Tuning a nanobody against a DUF2958 protein

The starting design is a nanobody that sits mainly against the loops of a DUF2958 domain-containing protein from Mucilaginibacter, using its three CDR loops and part of its framework. All structures and outcomes here come from a prediction model, and real binding may differ.

Target sequence: MENKYPKLFTDEQFSKLIENGSDNSFEKDYPPVVKLFMTNTLCTWLISELDPGYPEIAFGLCDLGMGFPEMGSVSIQKLLDAEDFWRCIKRDNFFEGNYPLSVYAYAARRDEAITENETALKNAAKALKL

Starting nanobody: QVQLQESGGGLVQAGGSLRLSCAKSGRTSGLIIMGWFRQAPGKEREFVAAIIWIKGGTNYADSVKGRFTILRDKGMNTAYLQMNSLEPEDTAVYYCAAIDAESLFEANGYFWGQGTQVTVSS

The two are predicted to dock like this:
Amino acid sequence: MENKYPKLFTDEQFSKLIENGSDNSFEKDYPPVVKLFMTNTLCTWLISELDPGYPEIAFGLCDLGMGFPEMGSVSIQKLLDAEDFWRCIKRDNFFEGNYPLSVYAYAARRDEAITENETALKNAAKALKL
Amino acid sequence: QVQLQESGGGLVQAGGSLRLSCAKSGRTSGLIIMGWFRQAPGKEREFVAAIIWIKGGTNYADSVKGRFTILRDKGMNTAYLQMNSLEPEDTAVYYCAAIDAESLFEANGYFWGQGTQVTVSS
């Protein structure tokens, strides 16, 4: 599948996201592949999957900066369509997803924001017996 | 509904100063970004300054850096644009703009003030 969003994903990231989204198991819990953010806001997304039948739809951990980070789906195309002078969607090129998405979600709920703090993530993994 | 009430425009001599203000009222949805654009006769509307509401980070157009300062009062839901060292090229209608949490992902999600005229005479 050709990379639909090369601004936001490398070809390798896009392929991995589609591969993860192609797994239909109920127990899947992939590490996030990419971190996206919106400029001039507090919005951050840790994305682990793209829908292979509709690659505009991403799944991951969403933090709008209001204290309620949640796992769910988001339309990449809707985010790009909303871009303007203030609101640009960008990839954090320094992010590495070293834990399953559920670990990031657990830690984020406790911190009321997405965190990459190693101690918080290790504690979350322990609490989830991962 | 969101309403943006602007004030502070007028006529000023080159080198002078003005302070614009913009107060948000209406729905309780939290502010995300607030700032100003301007439009001179015969030109496209252009960005001037913005402030990220919660953290206070600021951005400025290159043409106004060092001369304009955007500030906020979170308790009053009000932003201010202090304009110093004004030049005739700053003459424009200045439009306050805001994005709140409900409009954050909408393609035309800006709320606009009515505009206030700033005229800088030589």
């Amino acid at each position: 599948m050709e990379n639909k969003y090369p601004k936001l994903f490398t070809d390798e990231q896009f392929s991995k996201l589609i591969e993860n989204g192609s797994d239909n198991s109920f127990e899947k819990d992939y590490p996030p592949v990419v971190k996206l953010f919106m400029t001039n806001t507090l919005c951050t997304w840790l994305i682990s999957e793209l829908d292979p039948g509709y690659p505009e739809i991403a799944f991951g951990l969403c933090d709008l900066g209001m204290g309620f980070p949640e796992m769910g789906s988001v339309s990449i195309q809707k985010l790009l369509d909303a871009e303007d002078f203030w609101r640009c969607i960008k990839r954090d090129n320094f992010f590495e997803g070293n834990y399953p998405l559920s670990v990031y979600a657990y830690a984020a709920r406790r911190d009321e924001a997405i965190t990459e703090n190693e101690t918080a993530l290790k504690n979350a993994a322990k609490a989830l017996k991962l | 509904q969101v309403q943006l009430q602007e004030s502070g425009g007028g006529l000023v001599q080159a080198g002078g100063s003005l302070r614009l203000s913009c107060a948000k009222s209406g729905r309780t949805s939290g502010l995300i970004i607030m700032g100003w654009f301007r439009q001179a006769p015969g030109k496209e509307r252009e960005f001037v300054a913005a402030i990220i509401w919660i953290k206070g980070g600021t951005n400025y157009a290159d043409s106004v850096k060092g001369r304009f300062t955007i500030l906020r009062d979170k308790g009053m839901n009000t932003a201010y644009l202090q304009m110093n060292s004004l030049e005739p090229e700053d003459t424009a209608v200045y439009y306050c703009a805001a994005i709140d949490a409900e409009s954050l992902f909408e393609a035309n999600g800006y709320f606009w003030g009515q505009g206030t005229q700033v005229t800088v005479s030589s």

Residues are numbered sequentially along each chain, not by an antibody scheme. The nanobody's I33, F37, F47, A50, A97, I99 and Y110 surround target W86. CDR3 forms backbone hydrogen bonds with target R87 and sets its F105 among target M38, W45, L64 and L79, while CDR1 and CDR2 meet the target loop from N40 to L42. Each mutant is compared with its parent, the best design so far.

What does Y to T at position 110 do? Predicted affinity increases sharply. The CDR3 tyrosine lies against target D84 and W86 and hydrogen-bonds to D84. The much smaller threonine stays against W86 and hydrogen-bonds to both, suggesting that a hydroxyl nearer the backbone is better placed. This mutant becomes the parent.

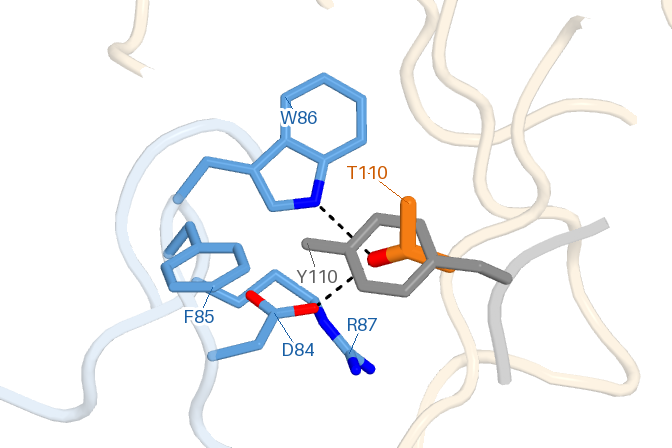
Y to T at position 110, with the old side chain gray, the new one orange, and target D84, F85, W86 and R87 blue. These views use one predicted model apiece and draw its polar contacts as dashes; the text counts only contacts that most of the models share.

How about K to R at position 55 with S to N at position 103? The pair gives a predicted loss. In CDR2, arginine rests on target L42 as lysine does. In CDR3, asparagine has a backbone hydrogen bond to target R87, which this parent's serine only grazes. These contacts do not explain the loss.

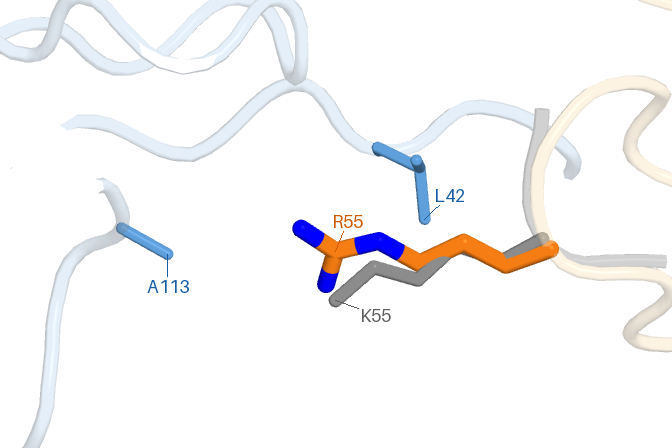
K to R at position 55, with target L42 and A113.

What follows from I to V at position 99? The mutant is predicted to bind more tightly and becomes the parent. Both side chains touch target W86 and R87 from CDR3. Valine is a carbon smaller, so it may fit more comfortably beside these bulky neighbours.

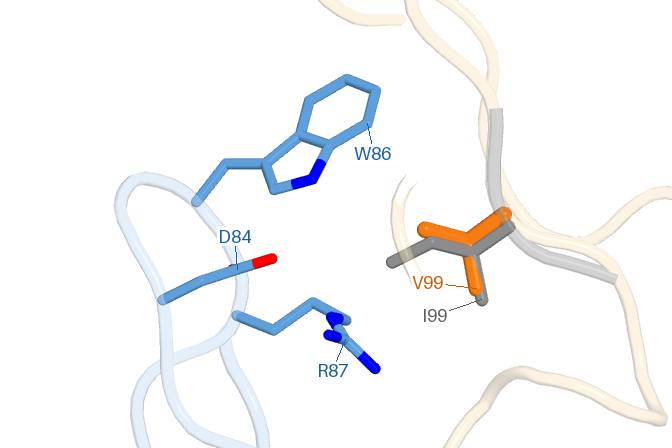
I to V at position 99, with target D84, W86 and R87.

And I to T at position 33 with N to S at position 59? Predicted affinity decreases steeply, although both new residues hydrogen-bond to target N40. The CDR1 isoleucine spans target N40, T41, W86 and R87, whereas threonine packs only against W86. Lost nonpolar packing may outweigh the new bonds, but neither mutation is tested alone.

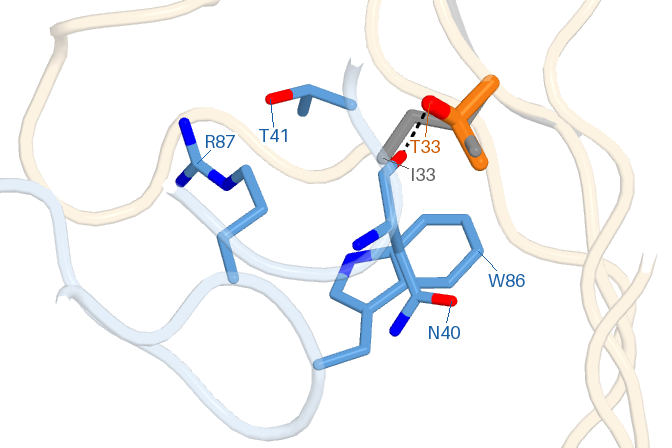
I to T at position 33, with target N40, T41, W86 and R87.

What happens with I to L at position 32? There is a large predicted loss. This CDR1 side chain keeps its size but branches differently, leaving target T41 for M66. Binder S103 also loses its backbone hydrogen bond to target R87, so the cost may arise elsewhere in the interface.

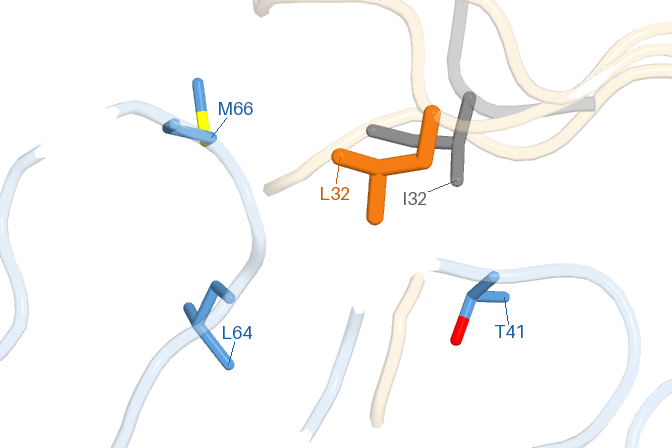
I to L at position 32, with target T41, L64 and M66.

How does I to V at position 52 fare alongside L to I at position 104? The mutant is predicted to bind more weakly. Position 52 in CDR2 still touches target N40 and L42. Position 104 in CDR3 keeps its backbone bond to target R87 and adds contact with M38, leaving no evident cause for the decline.

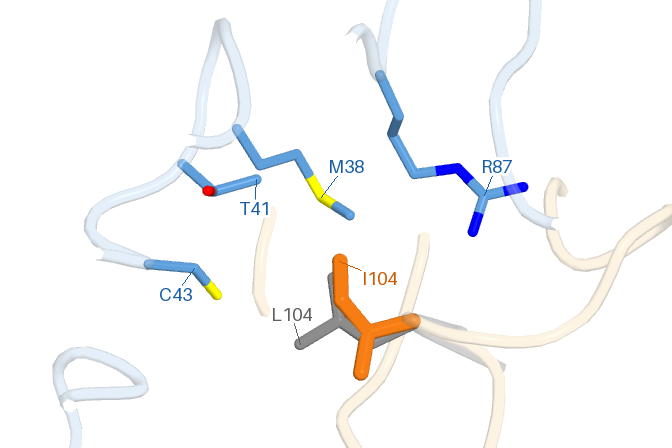
L to I at position 104, with target M38, T41, C43 and R87.

What about F to Y at position 105? Predicted affinity decreases. Tyrosine hydrogen-bonds to target W45 and reaches V74, but gives up M38 and L64, while binder S103 and E106 lose their backbone bonds to target R87. Accommodating a hydroxyl in this greasy patch may shift CDR3.

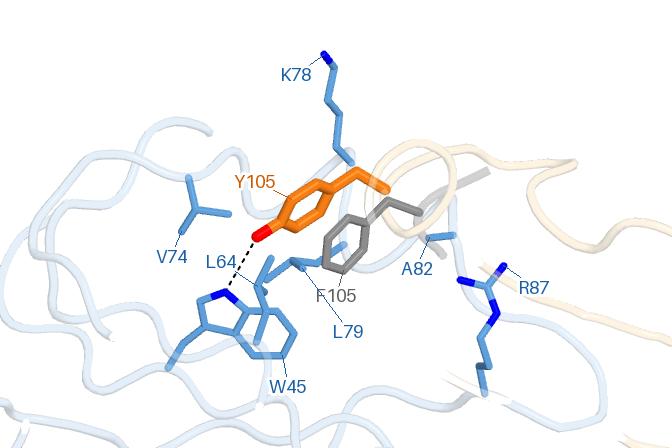
F to Y at position 105, with target residues including W45, L64, V74 and L79.

What comes of K to H at position 55? The mutant is predicted to bind much more weakly. A shorter ring replaces the flexible, positively charged chain, yet both lie against target L42, so the contacts leave the drop unexplained.

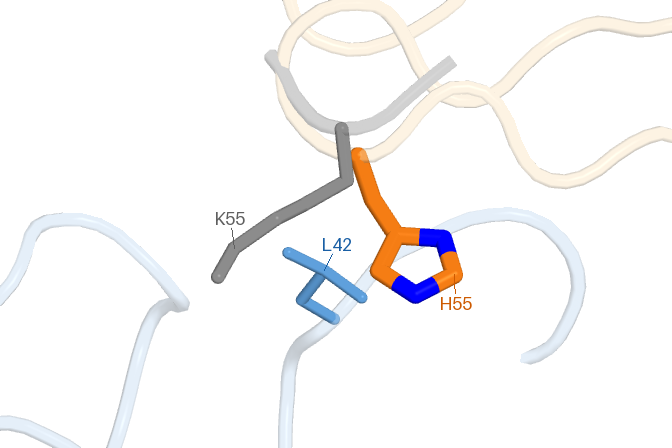
K to H at position 55, with target L42.

How about G to K at position 35 with I to L at position 54? The predicted loss is large, and the nanobody cannot be placed reliably. In the parent, G35 of CDR1 just brushes target W86, and I54 of CDR2 skims target G65. Lysine might crowd the tryptophan, though the pair cannot show which mutation is responsible.

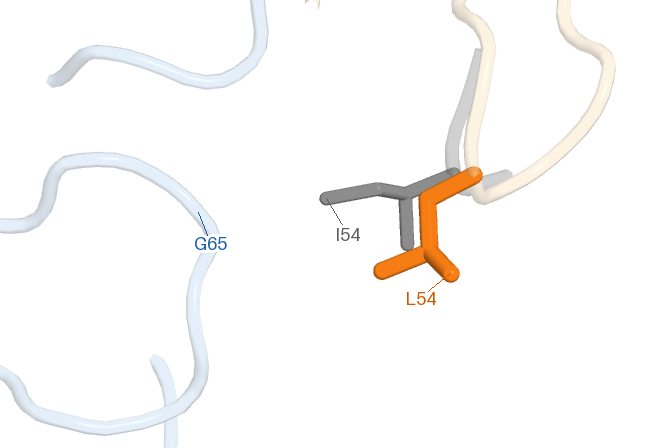
I to L at position 54, laid onto the parent's pose, with target G65.

What does I to G at position 54 do? Predicted affinity decreases. Removing the side chain ends its light touch on target G65 and leaves no consistent contact there. Glycine may also make CDR2 more flexible.

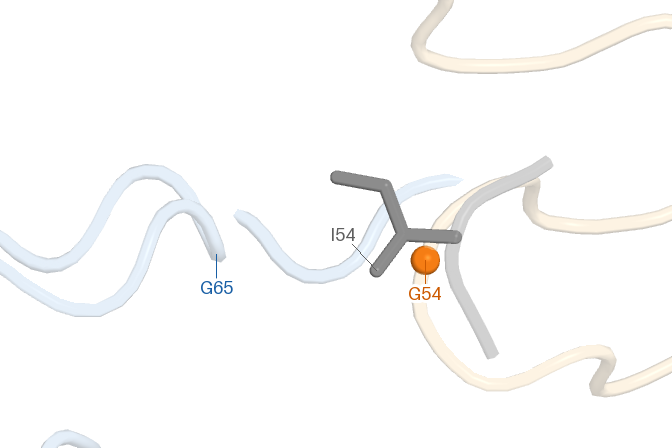
I to G at position 54, with target G65.

And I to M at position 32? Predicted affinity is essentially unchanged, and the parent stays. Methionine trades target T41 for M66 just as leucine does, so that trade alone cannot account for leucine's result. An unbranched chain may adapt more easily.

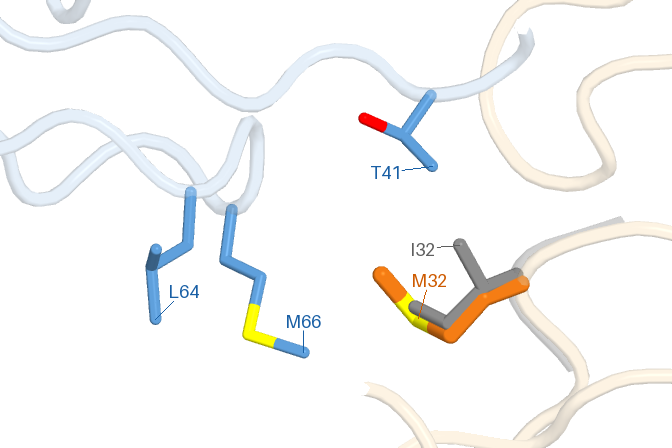
I to M at position 32, with target T41, L64 and M66.

What happens with G to S at position 35? Predicted affinity decreases sharply, and no dependable placement emerges. Even this small side chain is poorly tolerated, which suggests that glycine leaves room that target W86 needs.

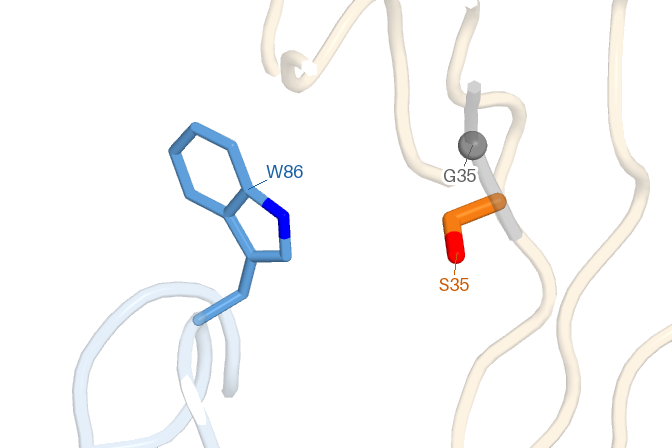
G to S at position 35, with target W86.

How does K to E at position 55 fare? It is predicted to bind about as well as the parent, which is kept. Glutamate reverses the charge but still leans on target L42. Positive charge therefore seems unnecessary here.

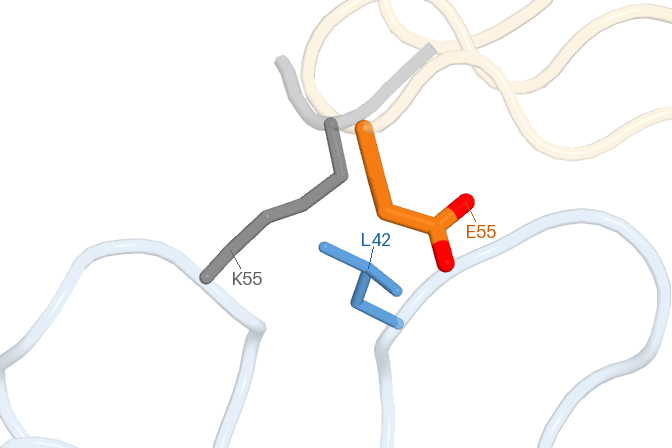
K to E at position 55, with target L42.

What about G to R at position 35 with A to R at position 97? The result is a large predicted loss, without a trustworthy model of the complex. The parent's G35 and A97 both border target W86, and long, charged arginines probably take up the space for its ring.

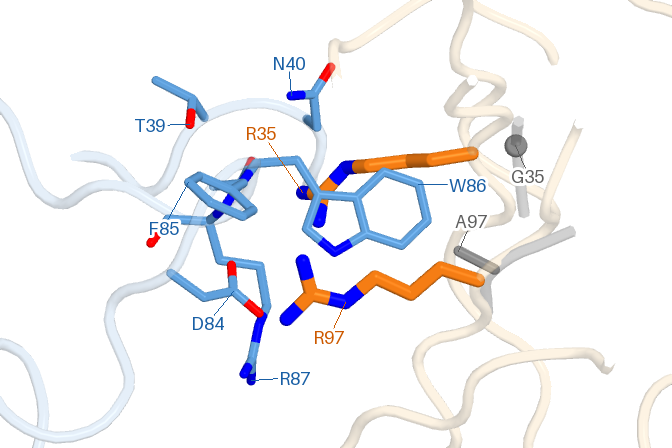
G to R at position 35 and A to R at position 97, laid onto the parent's pose, with target residues including N40 and W86.

What follows from A to V at position 101 with F to W at position 105? This mutant is predicted to bind far more weakly. Valine makes fuller contact with target M66 than alanine does. Tryptophan keeps target W45, L64 and L79 but exchanges M38 for K78, and binder S103 loses its backbone bond to target R87. The larger ring may displace CDR3, though valine could contribute.

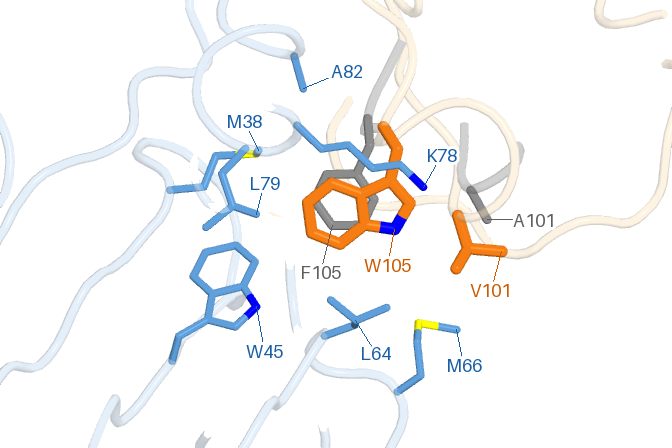
A to V at position 101 and F to W at position 105, with target residues including M38, W45, M66 and K78.

How about I to M at position 32 with A to P at position 107? The pair brings a predicted gain and becomes the parent. Methionine again moves from target T41 to M66. Proline settles against target D81, where alanine only skirts D81, A82 and R87, and may stiffen CDR3. Since methionine alone is neutral, the gain likely comes from proline or the combination.

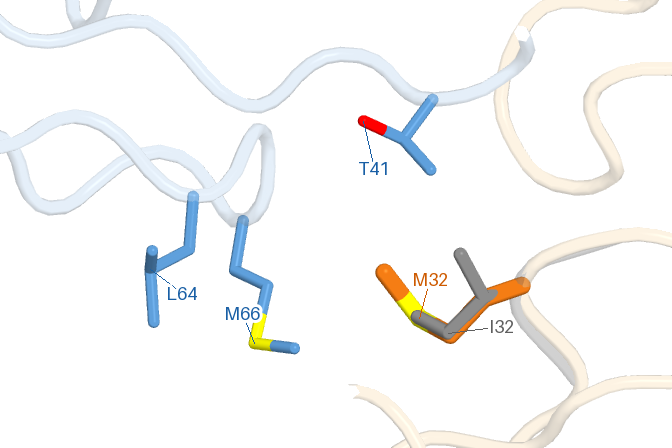
I to M at position 32, with target T41, L64 and M66.

What does G to F at position 109 do? Predicted affinity decreases greatly, and the nanobody's placement becomes uncertain. The glycine lies just within reach of target R87, so a bulky ring may collide there or distort CDR3.

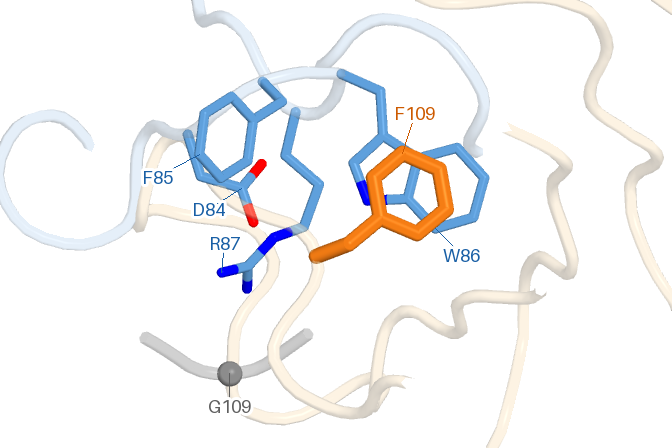
G to F at position 109, laid onto the parent's pose, with target D84, F85, W86 and R87.

How does F to Y at position 105 fare in this parent? The predicted loss is large. Tyrosine keeps target W45 and L79 and picks up K78, but leaves M38, C43 and L64, this time without a hydrogen bond to W45. The patch again appears to prefer a fully nonpolar ring.

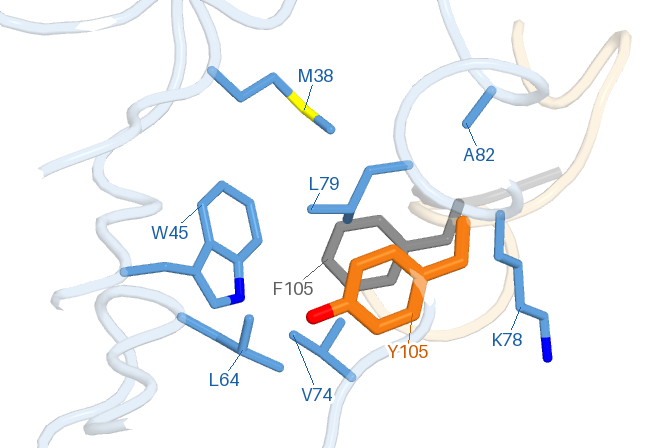
F to Y at position 105, with target residues including M38, W45, L64, K78 and L79.

The best design overall carries Y to T at position 110, I to V at position 99, I to M at position 32 and A to P at position 107. Its interface is modelled with confidence, and it is predicted to bind much more tightly than the starting nanobody.

Its sequence: QVQLQESGGGLVQAGGSLRLSCAKSGRTSGLMIMGWFRQAPGKEREFVAAIIWIKGGTNYADSVKGRFTILRDKGMNTAYLQMNSLEPEDTAVYYCAAVDAESLFEPNGTFWGQGTQVTVSS

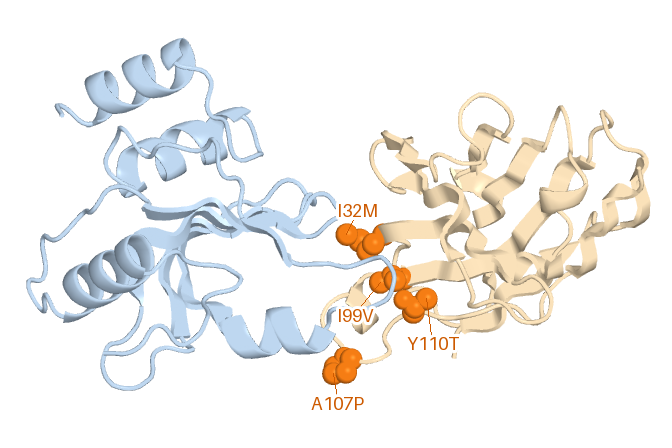
The whole final complex, with the target pale blue, the nanobody pale orange and the side chains that differ from the start as orange spheres.

The predictions favor a binder that surrounds target W86 without crowding it. On the nanobody, that means nonpolar I33, F37 and V99, small A50 and A97, glycine at 35, and a short hydroxyl side chain at 110 to hydrogen-bond with target D84 and W86. They also favor phenylalanine at 105 for the hydrophobic patch around target W45, a CDR3 backbone that stays bonded to target R87, and proline at 107 paired with methionine at 32. Position 55 accepts lysine or glutamate against target L42.

By the same predictions, the binder should avoid side chains at 35, bulk at 109, tyrosine at 105, leucine at 32, glycine at 54 and histidine at 55. Threonine at 33 and tryptophan at 105 also look risky, though each is seen only alongside another mutation.